# Mutating a minibinder against a Flavobacteriales DNA methyltransferase

The target was an adenine-specific, site-specific DNA methyltransferase from Flavobacteriales, or possibly one domain of it.

Target sequence: MGSKARFAKDLLPIILKDRQPNQAYLEPFAGGMNMIDKVDGMRIANDQHQELMAMWQALIYEHWDPPQLVSEDAYKHIKYNQDEYPKHLVGYVGFNSFGGKWFAGYRRDKEGRRDYWGEHYRNITKQVPKLEGLQLSCKSYLDLGIPQNSIIYCDPPYASTTKYRDGFDHDQFWNWCRQQSKAGHQVFISEYNAPNDFKCIWEKGAKTTFSWHAENSDAKVSIERLFIL

Starting minibinder, 78 residues: MKFDLSPNDQAYIFELPPAENGDEMYFVAVVHKDGDKYIFKAYEVFAGDTILDYNVYYEDLDSEEDAKDLLKEFIRGL

The predicted pose of the binder on its target:
């Protein structure tokens, strides 16, 4: 569940530039809520990830106080036995993993250098008040009921499930964006690349890479972009 | 930071938000070609220190394109 927090300062002024009073702001792929937690007024957050959205429901509307420490053994047991645990706990635990990737690995605190679980607790606890009043839904973006004349910000998932190769249908997504724009919505998409009919209106390069021991290690700059129709 | 890299390795370094005590951290990914396979290793490490390998991700992949896609997925999530 990626973080767009590092880009929110640049992106939100662009996305919200001409927002009208009472115009809804909607994220079909809300994830970690790092953009929408900075938006005022009528806001709708959707994600199809059931455990993640159960976590947000519990935190925002049920005032759930999550654990401040999750042991490595507990993390592994939850990862491999998710049906035995409340969905909101699975979401909370899986969301705080290596590299920010869902259940990619336990973030072990060797020698007390970084309190990953305390940090997760403090960050999410600080974030939740910013989400008060947020409308939540948990469904496919294709099934969303979208208020007329909405601002739609899309940060679609990267299709990374190699086990079944049934990843995200990007062609269907781009066609959906075209349909929403034709219906009168203002549609903004964060991606690396888009079809030729979409216009790039902002971009920012990632950090460079290098190797201490290999002459042929070259940086490839990943360029984050914002697209409109 | 110190890594045992070979001529077949590609290394990618991305700055992470610092720890709460101000210590700088990096996400380091190393893609190693081993015959027809690509071995992806990634680390969350502190700057200027001996590598602490507690947070290591490891995956075998069938192509360089798969390794680059996995890298891009991580980078978008950082």
């Amino acid at each position: 569940m990626g973080s767009k927090a590092r880009f929110a300062k640049d992106l939100l002024p662009i996305i919200l530039k001409d927002r009208q009073p009472n115009q809804a702001y909607l994220e079909p792929f809300a994830g970690g809520m790092n953009m929408i937690d900075k938006v005022d007024g009528m806001r709708i957050a959707n994600d199809q990830h059931q455990e993640l959205m159960a976590m947000w429901q519990a935190l925002i509307y049920e005032h759930w106080d999550p654990p401040q420490l999750v042991s490595e053994d507990a993390y592994k047991h939850i990862k491999y036995n998710q049906d035995e645990y409340p969905k909101h706990l699975v979401g909370y635990v899986g969301f705080n993993s290596f590299g920010g990737k869902w259940f990619a690995g336990y973030r072990r605190d060797k020698e007390g250098r970084r309190d990953y679980w305390g940090e997760h607790y403090r960050n999410i606890t600080k974030q939740v008040p910013k989400l008060e009043g947020l409308q939540l839904s948990c469904k496919s973006y294709l099934d969303l009921g979208i208020p007329q004349n909405s601002i739609i910000y899309c940060d679609p998932p990267y299709a990374s499930t190699t086990k079944y190769r049934d990843g995200f249908d990007h062609d269907q997504f781009w066609n959906w964006c075209r349909q929403q724009s034709k219906a009168g919505h203002q549609v903004f998409i964060s991606e690396y690349n888009a079809p030729n009919d979409f216009k790039c209106i902002w971009e920012k390069g990632a950090k460079t890479t290098f190797s201490w021991h290999a002459e042929n290690s070259d940086a490839k700059v990943s360029i984050e972009r914002l697209f409109i129709l | 930071m110190k890594f045992d890299l070979s001529p077949n390795d590609q290394a990618y370094i991305f700055e992470l938000p610092p720890a709460e005590n101000g210590d700088e951290m990096y996400f380091v990914a190393v893609v190693h070609k081993d015959g027809d396979k690509y071995i992806f290793k990634a680390y969350e490490v502190f700057a200027g220190d001996t590598i602490l390998d507690y947070n290591v991700y490891y995956e075998d992949l069938d192509s360089e394109e798969d390794a680059k896609d996995l890298l891009k997925e991580f980078i978008r999530g950082l």

The binder's sheet covered target F98, and its first strand lay along target A206 to F210. Its loops faced a basic stretch including target K110, R113 and R114, while its helix reached target K101, Y158 and Y192.

All structures and binding changes here were computed, not measured. Each mutant was built on and compared with the reference, meaning the best design so far.

## F14H/Y43R

Binder F14, on the first strand, rested against target A206, and binder Y43, on the third, only grazed target F98. With both replaced, the predicted verdict was weaker binding. The histidine merely brushed its target neighbours, and the arginine stayed marginal to F98. Lost phenyl packing may have mattered, but the mutations were not separated.

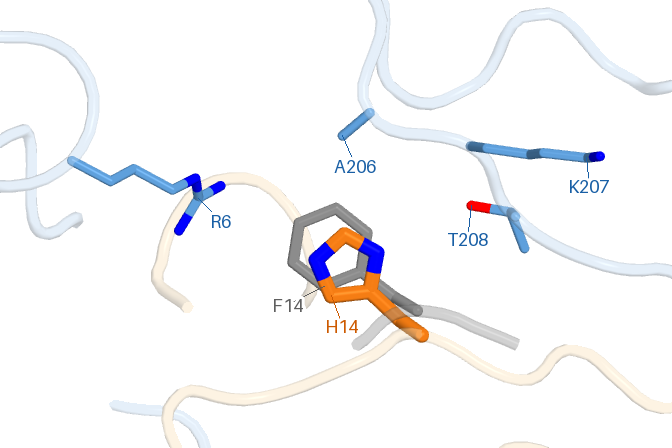
F14H beside target R6, A206, K207 and T208, with the old side chain gray, the new one orange and target residues blue. In every panel, a dashed line is a polar contact in that particular model; the discussion ignores those that don't recur across predictions.

## I13T

Binder I13, also on the first strand, lay against target T209 and F210. Threonine appeared inconsequential for modelled binding and was not kept. It still touched F210, suggesting that a smaller β-branched side chain sufficed.

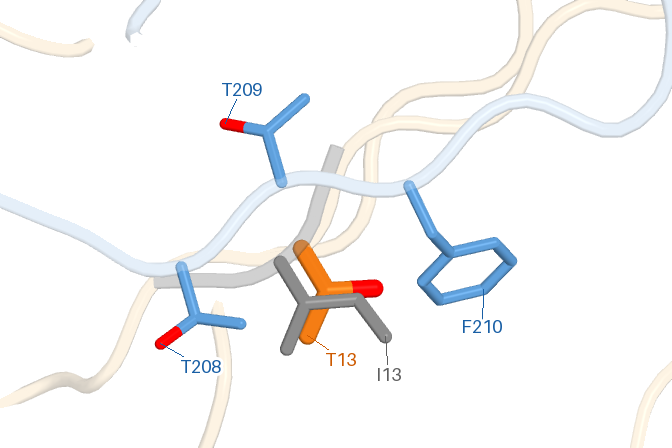
I13T with target T208, T209 and F210.

## E20W

In a binder loop, E20 leaned on target E119 and formed a salt bridge with target R122. The tryptophan mutant underperformed the reference in the prediction. Its ring only skimmed E119, so it probably gave up a useful charge pair for little packing.

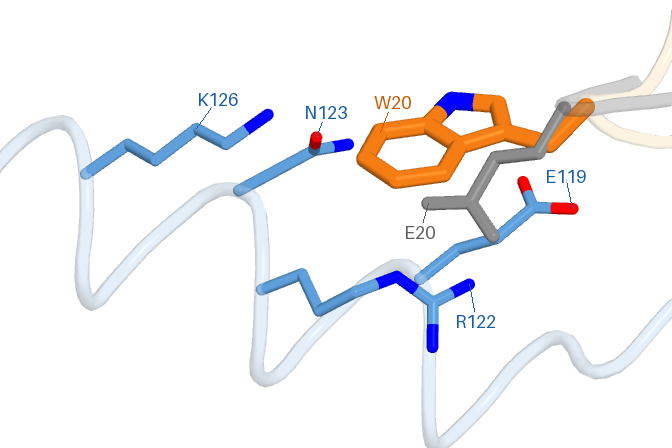
E20W with target E119, R122, N123 and K126.

## D23E/L78Y

Binder loop residue D23 paired with target R113, while the C-terminal L78 touched target G99 and hydrogen-bonded through its backbone to target R6. For predicted binding, D23E/L78Y was beneficial, and it became the reference.

Those contacts all survived, and the tyrosine added a hydrogen bond to the G99 backbone. Elsewhere, binder P7 and Q10 gained hydrogen bonds to target H213 and W212, respectively. Glutamate's longer reach or tyrosine's extra bond could have helped; neither mutation was tested alone.

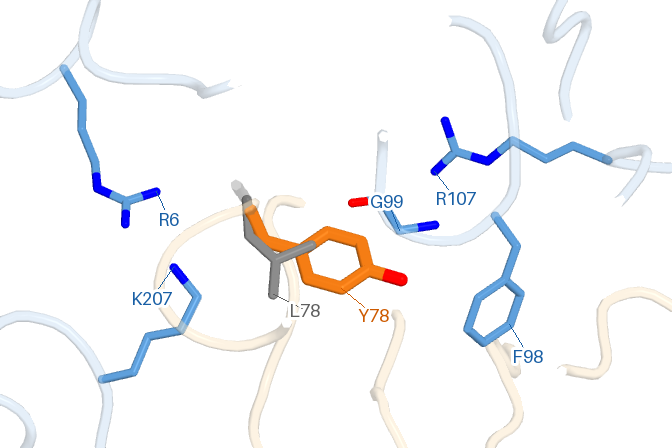
L78Y with target R6, F98, G99, R107 and K207.

## D69L

On the binder helix, D69 touched target Y158 and hydrogen-bonded to target S160, T161 and T162. With leucine introduced, the computed verdict was little change, so aspartate stayed. Leucine touched only T161, while binder R76 gained a salt bridge to target E191. The lost bonds were presumably dispensable or compensated.

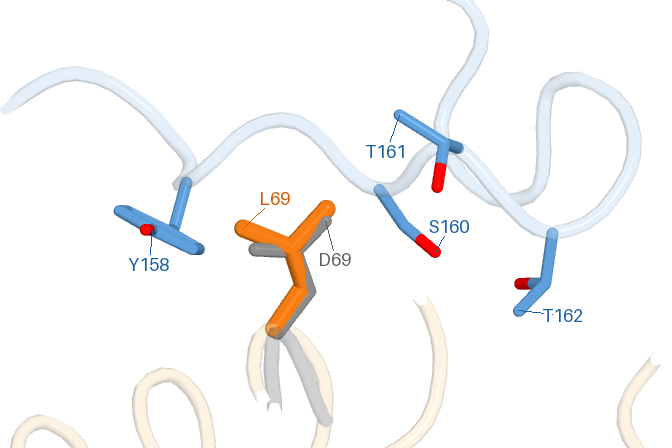
D69L with target Y158, S160, T161 and T162.

## F27A

Binder F27, on the second strand, sat against target F98. Alanine appeared detrimental to predicted binding. It made no lasting target contact, most likely because a methyl group could not span the space the ring had filled.

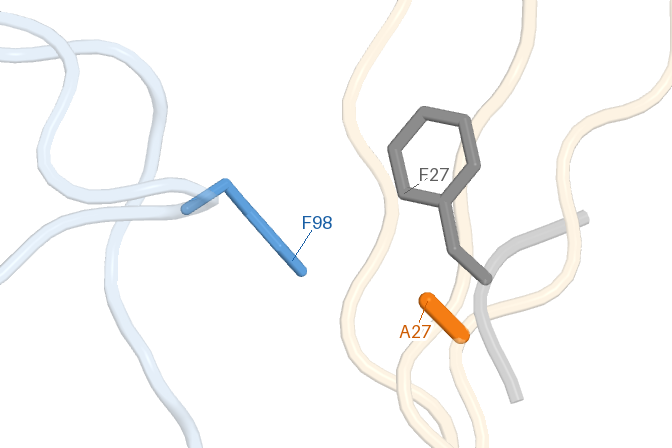
F27A with target F98.

## N21E

Binder loop residue N21 hydrogen-bonded to the backbone of target R113. N21E fell below the reference in modelled binding. Glutamate found no stable partner, and contacts around the binder's first strand also slipped. An amide can donate a hydrogen bond whereas a carboxylate cannot, which may explain the loss.

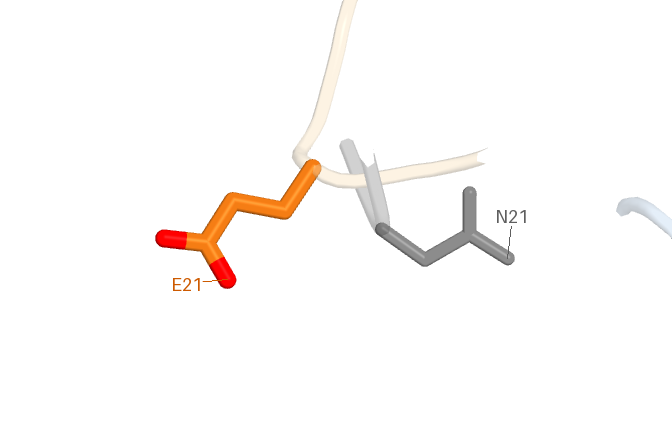
N21E, with the old binder overlaid on the new pose and no target residue near enough to draw.

## K72L

Binder K72, in the helix, lay against target Y158. For computed binding, leucine was harmful. Yet it kept that contact and added a backbone hydrogen bond to target Y192. Some distant contacts were lost, but the local ones did not explain the result.

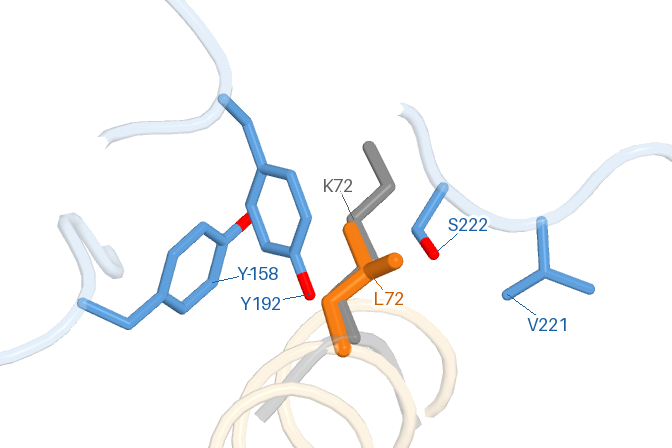
K72L with target Y158, Y192, V221 and S222.

## P17D/G77L

Binder P17, in a loop, had no persistent target contact, and G77, ending the helix, grazed target G2, S3 and G99. With both mutations in place, predicted binding was essentially unchanged, and neither was kept. The aspartate remained unengaged, while the leucine reached target K101 without evident net benefit.

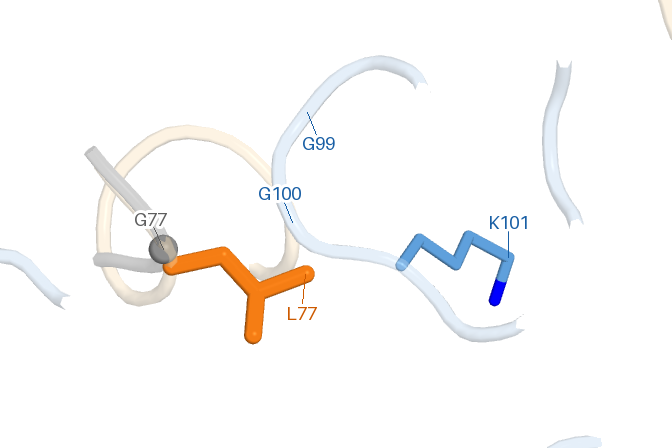
G77L with target G99, G100 and K101.

## I13L

In this reference, binder I13 paired backbone to backbone with target F210 and touched target W212. Leucine appeared neutral in the prediction and was dropped. The backbone bond persisted without the W212 packing. Together with I13T, this suggested that the exact side chain mattered little.

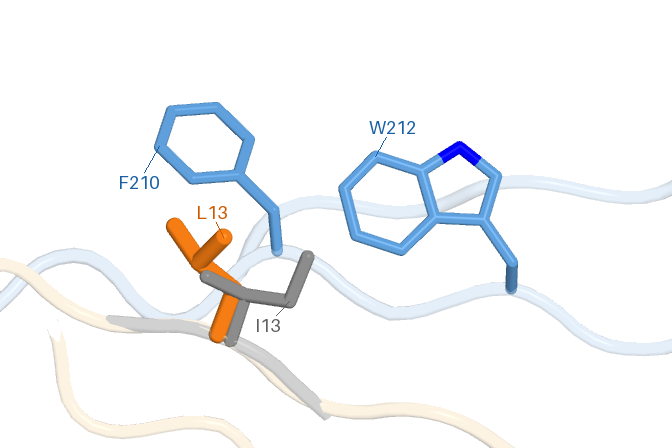
I13L with target F210 and W212.

## A11L

Binder A11, on the first strand, shared a main-chain hydrogen bond with target W212. A11L roughly matched the reference in computed binding, so alanine remained. Leucine preserved the bond and added packing against W212, perhaps offset by the hydrogen bonds lost from binder P7 and Q10.

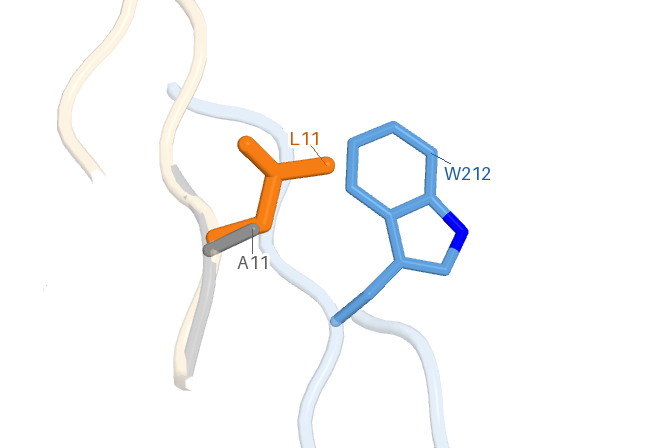
A11L with target W212.

## G48D

Binder G48 sat in a loop without a consistent target partner. For predicted binding, aspartate was beneficial, and it joined D23E/L78Y in the reference. It formed a salt bridge with target R113, and neighbouring binder D49 gained one with target K110. The added negative charge plausibly complemented this basic loop.

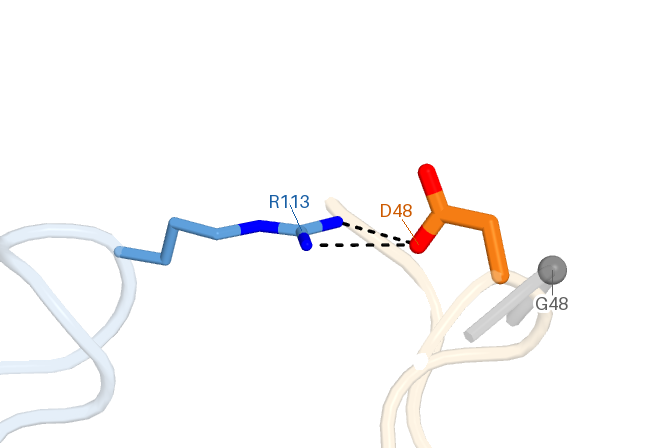
G48D with target R113.

## F14T/F74Y

Binder F14 now rested on target K207, and F74, in the binder helix, nestled against target F98, G99 and K101. With F14T/F74Y introduced, the predicted verdict was severe impairment.

The threonine hydrogen-bonded to target T208, and the tyrosine kept the old ring's partners, but binder Q10, A11 and Y12 lost contacts with target S211 and W212. The first strand may have shifted, or the added hydroxyl at position 74 may have fitted poorly. Neither mutation could be blamed individually.

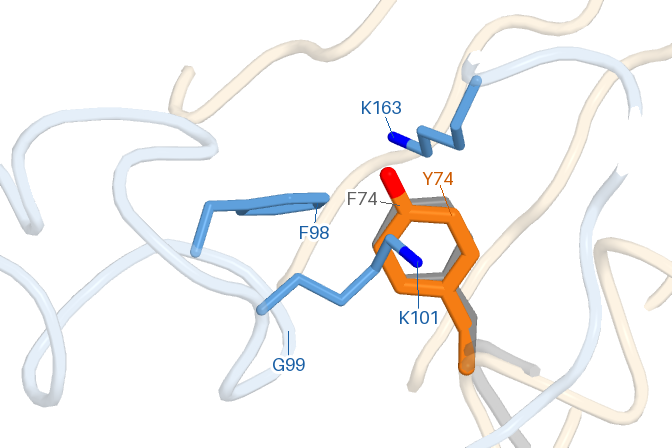
F74Y with target F98, G99, K101 and K163.

## D49E/Y54N

Binder loop residue D49 paired with target K110, and nearby Y54 lay against target R108 and K110. The double mutation appeared detrimental to modelled binding. Glutamate lost the salt bridge, and asparagine retained only R108, so a looser hold on K110 was a plausible cause.

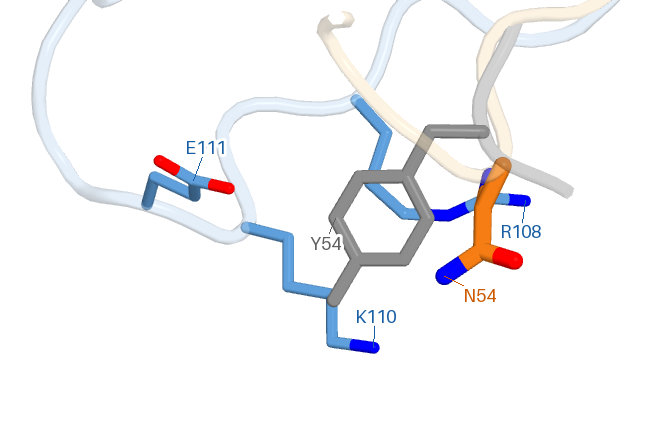
Y54N with target R108, K110 and E111.

## D49E

Here binder D49, the salt-bridge partner of target K110, was mutated alone. The mutant underperformed the reference in predicted binding. Glutamate again had no lasting contact, and some first-strand contacts disappeared. The extra methylene probably misplaced the charge. This could account for the preceding result, leaving the effect of Y54N unresolved.

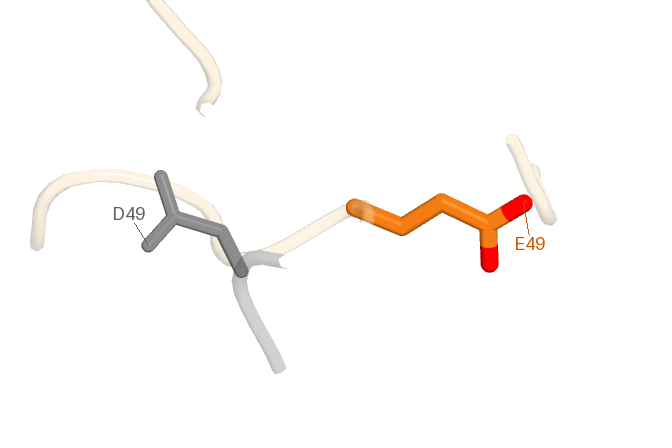
D49E, with the old binder overlaid on the new pose and no target residue near enough to draw.

## What this target wants from a binder

The best design was D23E/G48D/L78Y, predicted to bind far better than the start, with a confidently modelled interface.

Final sequence: MKFDLSPNDQAYIFELPPAENGEEMYFVAVVHKDGDKYIFKAYEVFADDTILDYNVYYEDLDSEEDAKDLLKEFIRGY

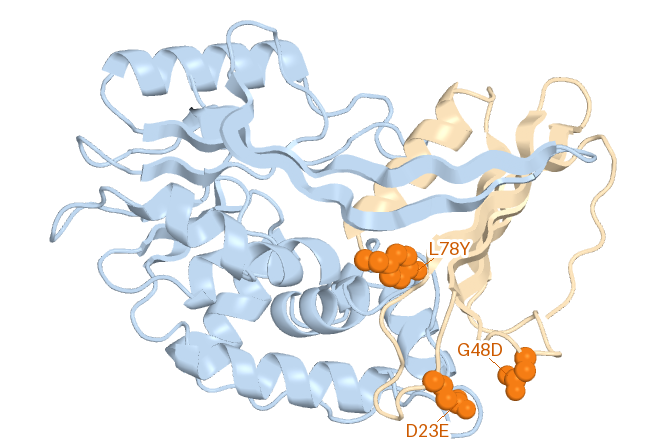
The final complex, with the target pale blue, the binder pale orange and the mutated side chains as orange spheres.

The predictions favored acidic binder loops opposite the target's basic residues: E23 and D48 at R113, E20 at R122, and D49 at K110. Geometry seemed to count alongside charge, since position 49 preferred aspartate and position 21 asparagine over glutamate.

They also favored aromatic cover for target F98, shown most directly by binder F27, with Y57 and F74 alongside and Y78 on target G99. Binder E44, E73 and R76 supplied further salt bridges but were never mutated.

Along target F210 to W212, the binder paired through its backbone, and positions 11 and 13 tolerated the substitutions tried. Both mutants lacking binder F14 fared worse, making phenylalanine the cautious choice, although each carried a second mutation.

The predictions argued against shrinking binder F27, trading E20 for bulk or replacing K72 with leucine. Simply adding hydrophobic contact brought no computed gain.